Biochemist: The target is a PqiC family protein from Tateyamaria, and the chain may be one domain of it: MIRLVAATALLFLVACGSEPPTRFEAASEPTPERVRIAYKAVSIRDVSLPTYAATEEISSADLDGRLSSSGSALWADDPVRAITLDVARALREVSGARVAPDPWPYQSRPEATVDIRFEELIPDANGEYRAAGLYFVAPDDEDRVEHAHEFAFSIQYDVEAGFAALAAARAQLANMLVLDIAQTALR
The binder is an 88-residue minibinder, and this starting design is the first baseline: SARTRIDFLQFILKVAINSLRRTQDAAKLKRLLNFVKRNKRAARRLRQRLAASPGGSREDIRALRRLEREFGRLIRQIERKIERLERQ

The two are predicted to dock like this:
Amino acid sequence: MIRLVAATALLFLVACGSEPPTRFEAASEPTPERVRIAYKAVSIRDVSLPTYAATEEISSADLDGRLSSSGSALWADDPVRAITLDVARALREVSGARVAPDPWPYQSRPEATVDIRFEELIPDANGEYRAAGLYFVAPDDEDRVEHAHEFAFSIQYDVEAGFAALAAARAQLANMLVLDIAQTALR
Amino acid sequence: SARTRIDFLQFILKVAINSLRRTQDAAKLKRLLNFVKRNKRAARRLRQRLAASPGGSREDIRALRRLEREFGRLIRQIERKIERLERQ
Repeated sequence: MIRLVAATALLFLVACGSEPPTRFEAASEPTPERVRIAYKAVSIRDVSLPTYAATEEISSADLDGRLSSSGSALWADDPVRAITLDVARALREVSGARVAPDPWPYQSRPEATVDIRFEELIPDANGEYRAAGLYFVAPDDEDRVEHAHEFAFSIQYDVEAGFAALAAARAQLANMLVLDIAQTALR
Repeated sequence: SARTRIDFLQFILKVAINSLRRTQDAAKLKRLLNFVKRNKRAARRLRQRLAASPGGSREDIRALRRLEREFGRLIRQIERKIERLERQ
């Protein structure tokens, strides 16, 4: 019995010849839009992601919302960190403000804090990448208006580009969200 | 790379098969049909490019032919399910 286990283990090693997974970077693209905002310094909290979007695995929803993950493609970096940094970069580019993720690295306090909570961030079997949830803006100044807004965006991804299309779509959705926050809640 | 594109098509095939099995909504299945047709065409185009390339892998060409057949079978299954649902 013990000697048969060793032969079986060797067969599994031979049969398991798949290549290591490929990693896809969802880097922010520069944004040409500019928006004047009311704050010179803005802190970005770590984004809240649903569990399926927070792992390295690239997942897709079927038509009934059931998720499948690819075994051969991963995000290049932790999605919470990557998306938070993309948001901070995009807001800095759009506004010209000093924007940093938490913990705040400067001696002077931020004038506003942005808190983004994704309820959905998923590509589907219809060629659509969806992003939806809530964002909050809390000014440091008690006299300024606090904001809470729902958001829902979607874009079509190019099936010809494969997993790279999913990475590009995630980055584009982050840019769309930043523009909305700047225009709606940071003026 | 061709291998990464094949892996994506295999992933999409898995997702589409699961959708067909569970979905009872003809309108959703019509959208799935269009999506599967697009991916079948993508597989064909990639196979044709590899076949025309001096460096095209025979293994990858065979995998893409299998994917085209699997997508073709899936298209027919989706069409039959749509027809059944619309008769009810």
Where does the binder sit, and how far can the results be trusted?

Structural biologist: Its first two helices cover a patch of target strands around F24, S59, S60 and R66 to S69, the loop at A125 and N126, and the helix start from V159 to L166. The patch mixes greasy surface with polar groups and charges of both signs. Both the complexes and the binding outcomes here come from modeling, not from measurement.

Biochemist: Take F8V/F11N/R22K, all on binder helix 1. What do the old side chains touch?

Structural biologist: F8 lies against target V159, G162, F163 and L166. F11 fills a spot lined by S59, S60, S68, S69, S70 and F163. R22 pairs with D62 but sits close to R66, a like charge. The variant is computed to be strongly unfavorable, so the baseline stays. The model offers no trustworthy placement for it. Two aromatic rings shrink or turn polar at once, which probably costs greasy contact, though the three effects can't be separated.

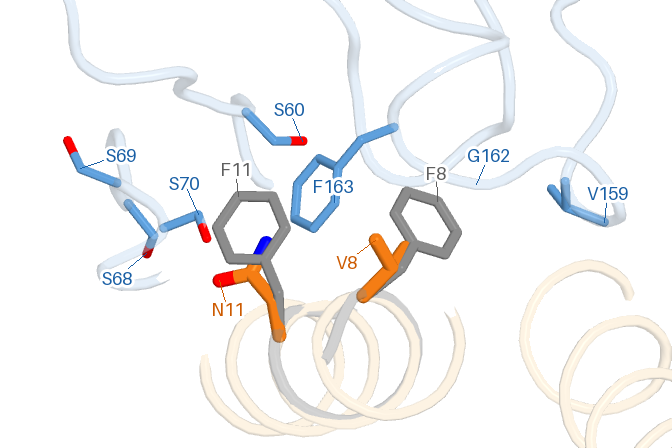
F8V and F11N laid onto the earlier design's pose, with target residues including S68, V159 and F163; old side chains are gray, new ones orange and the target's residues blue. The close-ups each come from a single predicted structure, whose polar contacts are dashed; the text goes by what most predictions agree on, which may be fewer bonds.

Biochemist: Next is I12V/F35I. One is on helix 1, the other on helix 2.

Structural biologist: I12 only grazes target Y157, while F35 covers A125, N126, G127 and V159. This pair is computed to be strongly unfavorable, and the baseline is kept. Again no reliable pose emerges. Losing the broad ring of F35 is the likelier cause, given how little I12 touches, but the pair is not split.

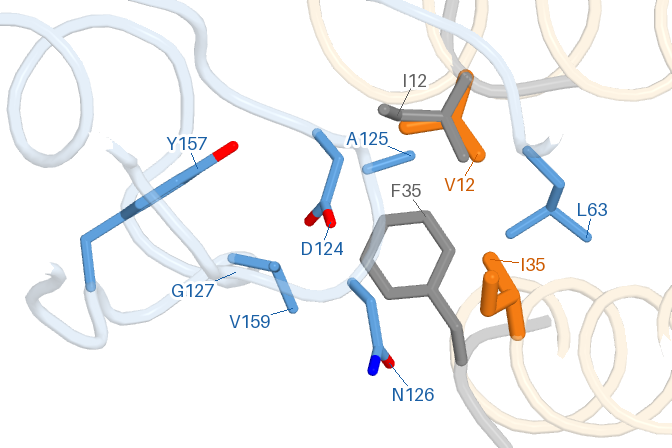
F35I and I12V near target residues A125, N126, Y157 and V159.

Biochemist: What about K14N alone? K14 hydrogen-bonds to the backbone of target S69.

Structural biologist: It is computed to be neutral, so the baseline doesn't change. N14 has no lasting contact with the target, probably because its side chain is shorter. That hydrogen bond seems to add little to the predicted binding.

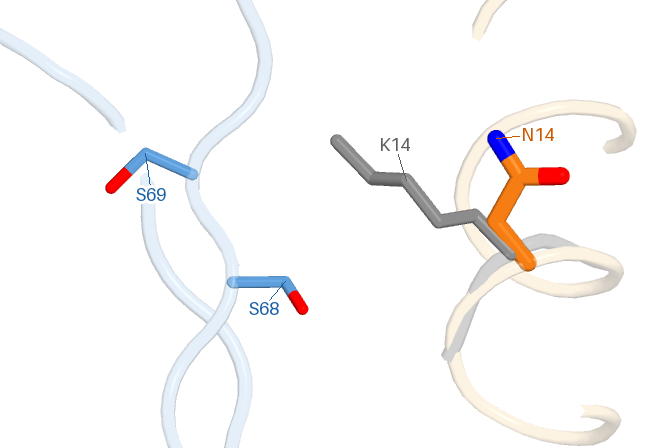
K14N beside target residues S68 and S69.

Biochemist: Now R22Y, also alone. The arginine has its salt bridge to D62, yet it crowds R66.

Structural biologist: Computed to be favorable, by a plain margin, R22Y becomes the new baseline. Y22 gives up the salt bridge and rests against R66. A likely reason is that a neutral aromatic ring suits the target's arginine better than a second positive charge does.

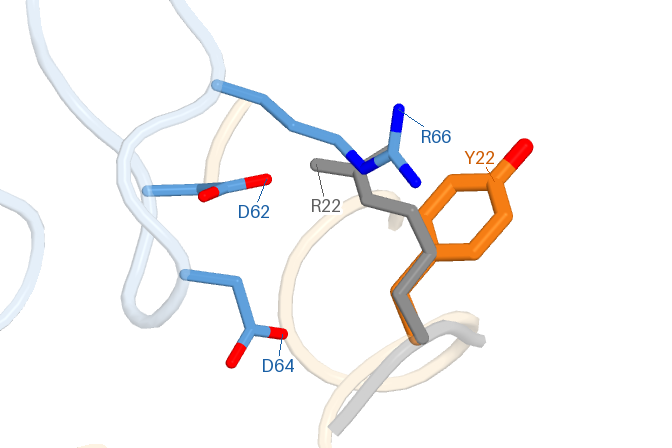
R22Y facing target residues D62, D64 and R66.

Biochemist: R45K, on helix 2, keeps the charge. R45 forms a salt bridge with target E160.

Structural biologist: The swap is computed to be neutral, and the baseline remains. K45 still pairs with E160 and lies against it, so either positive side chain appears to serve.

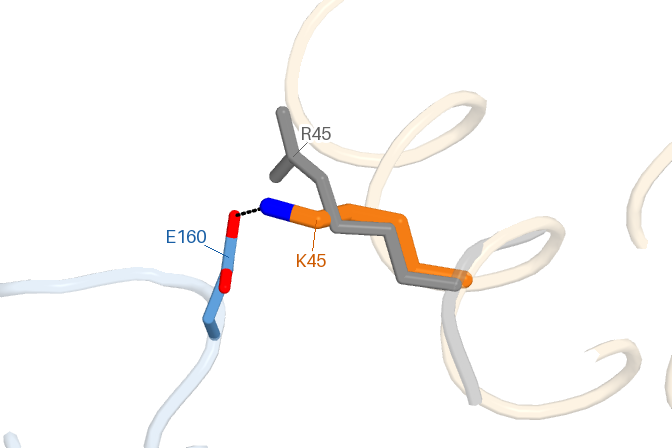
R45K next to target residue E160.

Biochemist: Consider T4H/V15Y/S19L along helix 1.

Structural biologist: T4 sits on target T22 and F24, V15 on D62, and S19 both touches L63 and hydrogen-bonds to its backbone. Together the substitutions are computed to be strongly unfavorable, and the baseline holds. The binder moves to a different site, where Y15 meets F153, M176, L179 and D180, while H4 loses steady contact. Larger side chains at 15 and 19 may no longer fit the original site, but no single one can be blamed.

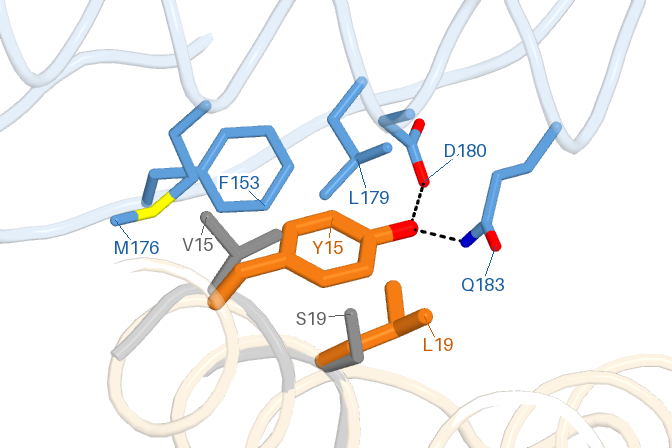
V15Y and S19L, with the old binder laid onto the new pose, near target residues F153, M176, L179, D180 and Q183.

Biochemist: T4D/R5K/N18Q is another helix 1 set. T4 touches T22 and F24. R5 hydrogen-bonds to the backbone of E160 and lies on E160 and A161. N18 just brushes D62 and S68.

Structural biologist: This variant is computed to be plainly favorable and becomes the baseline. D4 keeps the old contacts and adds a hydrogen bond to T22. Q18 hydrogen-bonds to D62 and S68 and reaches R66, while K5 keeps only A161. The new polar contacts at 4 and 18 probably help, but the credit can't be divided.

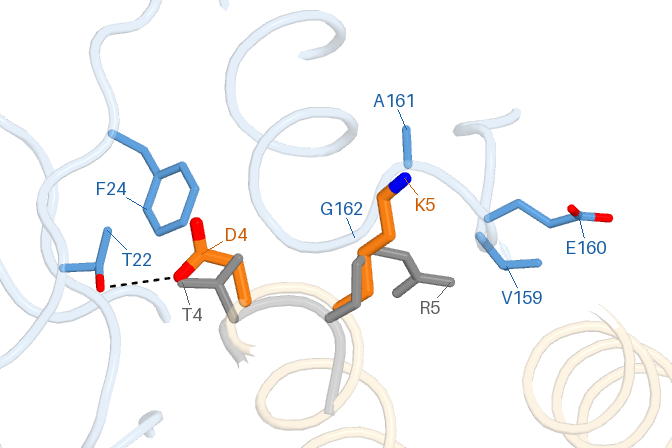
T4D and R5K near target residues T22, F24, E160 and A161.

Biochemist: R38E reverses a charge on helix 2. What does R38 do?

Structural biologist: It skims target N126, G127, Q156 and V159 without a firm hold on any. The reversal is computed to be neutral, so the baseline stands. E38 settles against V159. With no salt bridge at stake on either side, the sign of the charge seems to matter little here.

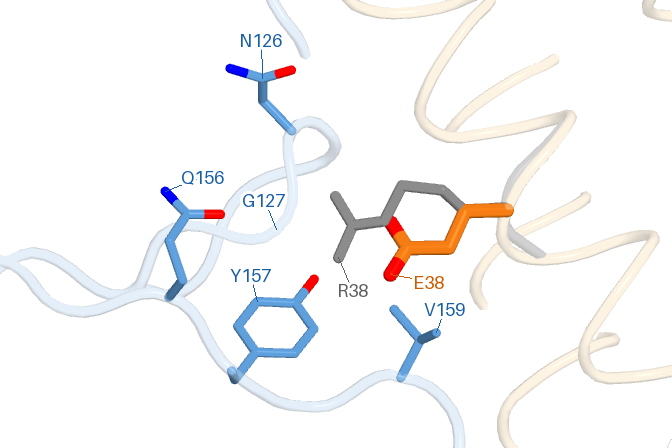
R38E near target residues N126, G127, Q156 and V159.

Biochemist: Then D7K/F8M/Y22L. D7 touches target S72, F8 holds its greasy patch, and Y22 rests on R66.

Structural biologist: The trio is computed to be strongly unfavorable, and the baseline is unchanged. K7 gains a salt bridge with E19 and a hydrogen bond to T22, M8 keeps most of the old patch, and L22 still touches R66. These contacts don't explain so large a loss. Both aromatic rings are gone, which may matter, but that remains a guess.

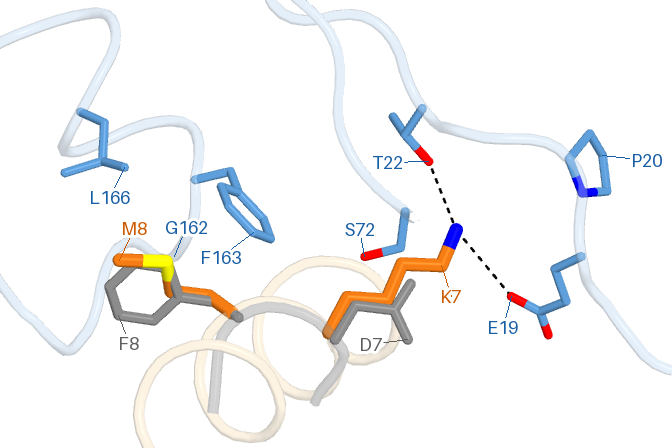
F8M and D7K near target residues E19, T22, S72, F163 and L166.

Biochemist: Position 7 changes again in D7N/I12Q. D7 lies against S72, and I12 grazes Y157.

Structural biologist: Here the variant is computed to be favorable, again plainly, and it is carried forward as the baseline. N7 keeps S72, and Q12 hydrogen-bonds to Y157. Nearby, F8 now touches Y157 too, and R49 pairs with E160. A polar side chain facing the tyrosine's hydroxyl is a plausible gain, though D7N may contribute.

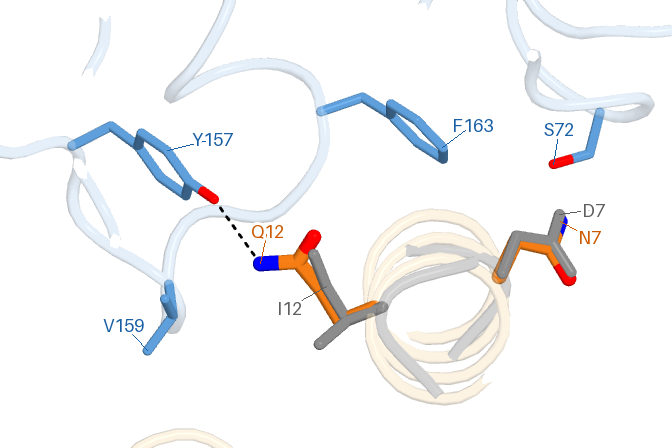
D7N and I12Q near target residues S72, Y157, V159 and F163.

Biochemist: E59A/R65K/E79K moves to helix 3. Do those residues touch the target?

Structural biologist: None of them does. The set is computed to be neutral, so the baseline stays. The new side chains make no contact either, which fits the result. The salt bridge from R49 to E160 disappears in this model, apparently at no cost.

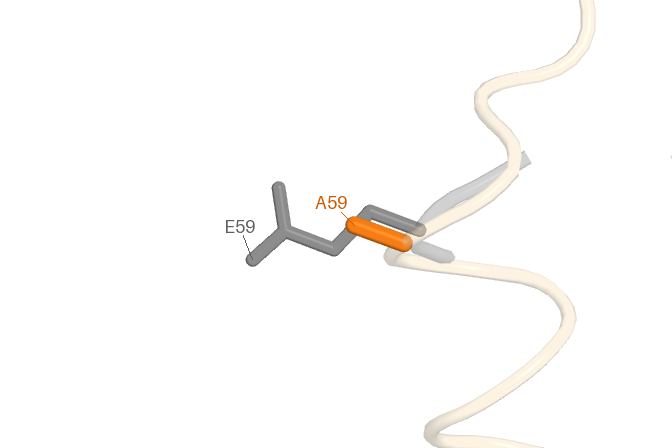
E59A on helix 3, with no target residue close enough to be drawn.

Biochemist: K14Q/A26P pairs the lysine that reaches the S69 backbone with an alanine that has no target contact.

Structural biologist: No real shift appears: the pair is computed to be neutral, and the baseline is retained. Q14 doesn't recover the hydrogen bond, and P26 touches nothing. As with K14N, the lost bond seems dispensable.

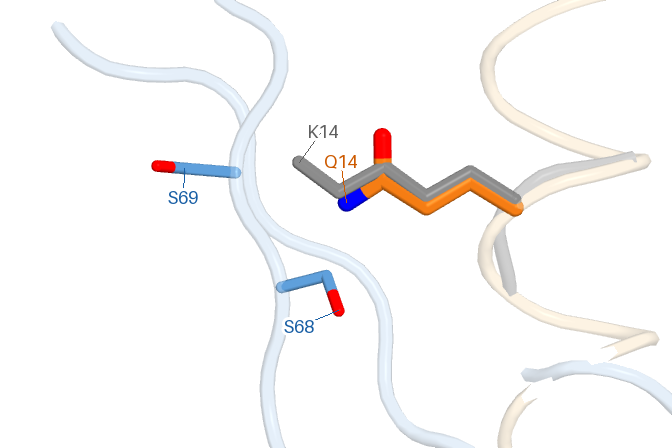
K14Q beside target residues S68 and S69.

Biochemist: K14S/R31M/N39D spans both helices. R31 lies on target N126, and N39 on V159.

Structural biologist: This one is computed to be unfavorable, plainly though not drastically, and the baseline is kept. S14 loses the S69 bond, M31 only skims L63, and D39 only skims V159. Q12 also loses its bond to Y157. Since other losses at K14 cost nothing, the weakened contacts at 31 and 39 are likelier causes, but they aren't separated.

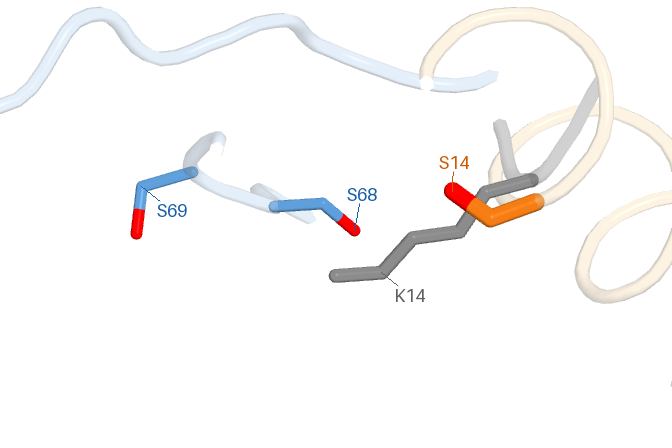
K14S beside target residues S68 and S69.

Biochemist: V15A/L32S/F35Q trims three greasy side chains. V15 sits on D62, L32 on L63, and F35 on A125, N126 and G127.

Structural biologist: Strongly unfavorable is what this variant is computed to be, so the baseline persists. A15 and S32 make only fleeting contact, and Q35 keeps A125 alone. The bonds from Q12 to Y157 and from K14 to S69 vanish as well. Loss of greasy surface is the likely reason, shared among the three in unknown proportions.

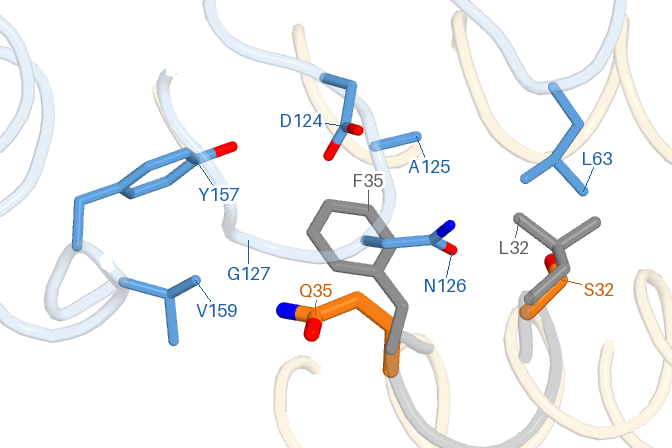
F35Q and L32S near target residues L63, A125, N126, G127 and V159.

Biochemist: What of K14Y/V15S/K28M? K28 touches L63, hydrogen-bonds to its backbone and forms a salt bridge with D64.

Structural biologist: The combination is computed to be strongly unfavorable, leaving the baseline in place. The model finds no dependable pose. Methionine can't pair with D64, which may be part of the cost, but the changes at 14 and 15 could contribute.

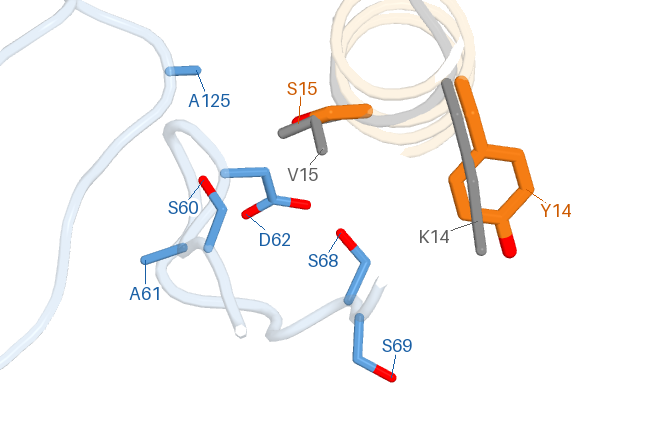
V15S and K14Y near target residues S60, D62, S68, S69 and A125.

Biochemist: K14Q returns in K14Q/R62A, and R62, on helix 3, has no target contact.

Structural biologist: The double substitution is computed to be neutral, and the baseline carries on. Neither new residue holds the target, and the R49 to E160 salt bridge is lost again. Neither lost contact appears essential.

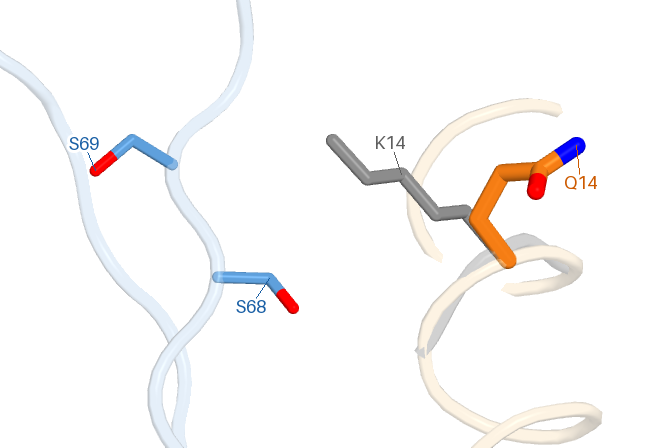
K14Q, from the K14Q/R62A variant, beside target residues S68 and S69.

Biochemist: I6V/A27E alters two positions without steady target contact.

Structural biologist: It is computed to be neutral, so the baseline remains. V6 and E27 don't touch the target either, which is probably why little changes.

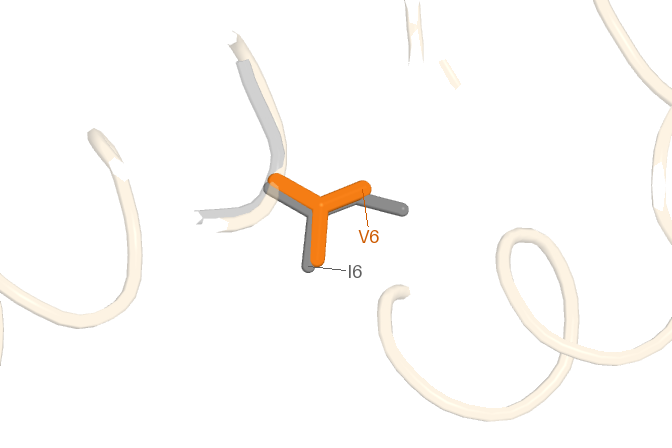
I6V on helix 1, with no target residue close enough to be drawn.

Biochemist: And D4R/F11S/V15T? D4 hydrogen-bonds to T22, F11 fills its spot between the serines and F163, and V15 sits on D62.

Structural biologist: The trio is computed to be strongly unfavorable, and the baseline survives. No credible pose results. Swapping a large aromatic for a small polar serine at 11 is a likely contributor, but the other two changes may share the cost.

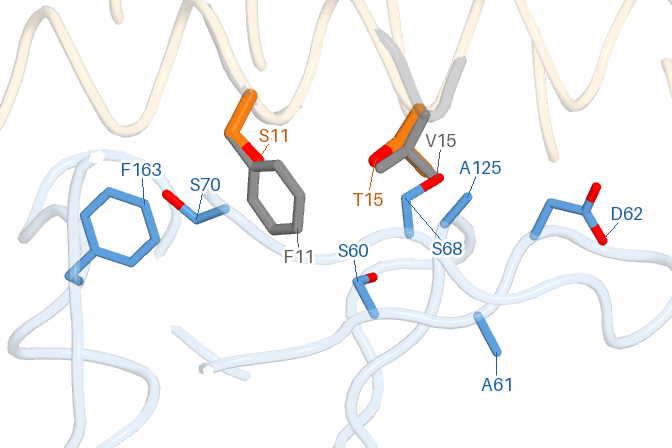
F11S and V15T laid onto the earlier design's pose, near target residues S60, D62, S68, S70 and F163.

Biochemist: Which design is the overall best?

Structural biologist: It is the baseline carrying R22Y, T4D/R5K/N18Q and D7N/I12Q, computed to be strongly favorable relative to the start: SARDKINFLQFQLKVAIQSLRYTQDAAKLKRLLNFVKRNKRAARRLRQRLAASPGGSREDIRALRRLEREFGRLIRQIERKIERLERQ

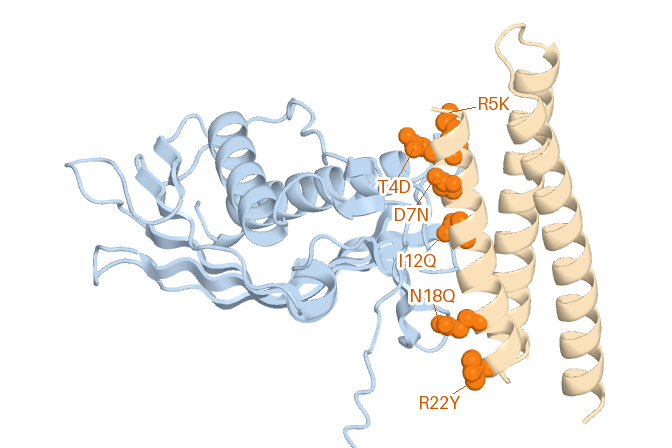
The whole final complex, with the target pale blue, the binder pale orange, and the side chains that differ from the start shown as orange spheres.

Biochemist: So what does this target want from a binder?

Structural biologist: The predictions favor large aromatics at 8, 11 and 35, over the V159 to L166 helix, the serine patch and the A125 to G127 stretch. Every replacement tried there fares badly, though always in company. V15 and L32 look best left greasy, with the same doubt, and V15 should not grow to tyrosine.

At 22, tyrosine beside R66 is the clearest lesson, because it is tested alone; lysine and leucine appear only in failing sets. Polar side chains suit the edges: aspartate at 4, asparagine at 7, glutamine at 12 and 18, all favored in groups. Positive charge fits at 45, facing E160, and probably at 28, facing D64.

K14 tolerates asparagine or glutamine, and the helix 3 positions tried tolerate change. What to avoid is shrinking the aromatic core, placing positive charge against R66, and, more tentatively, weakening R31 and N39 together.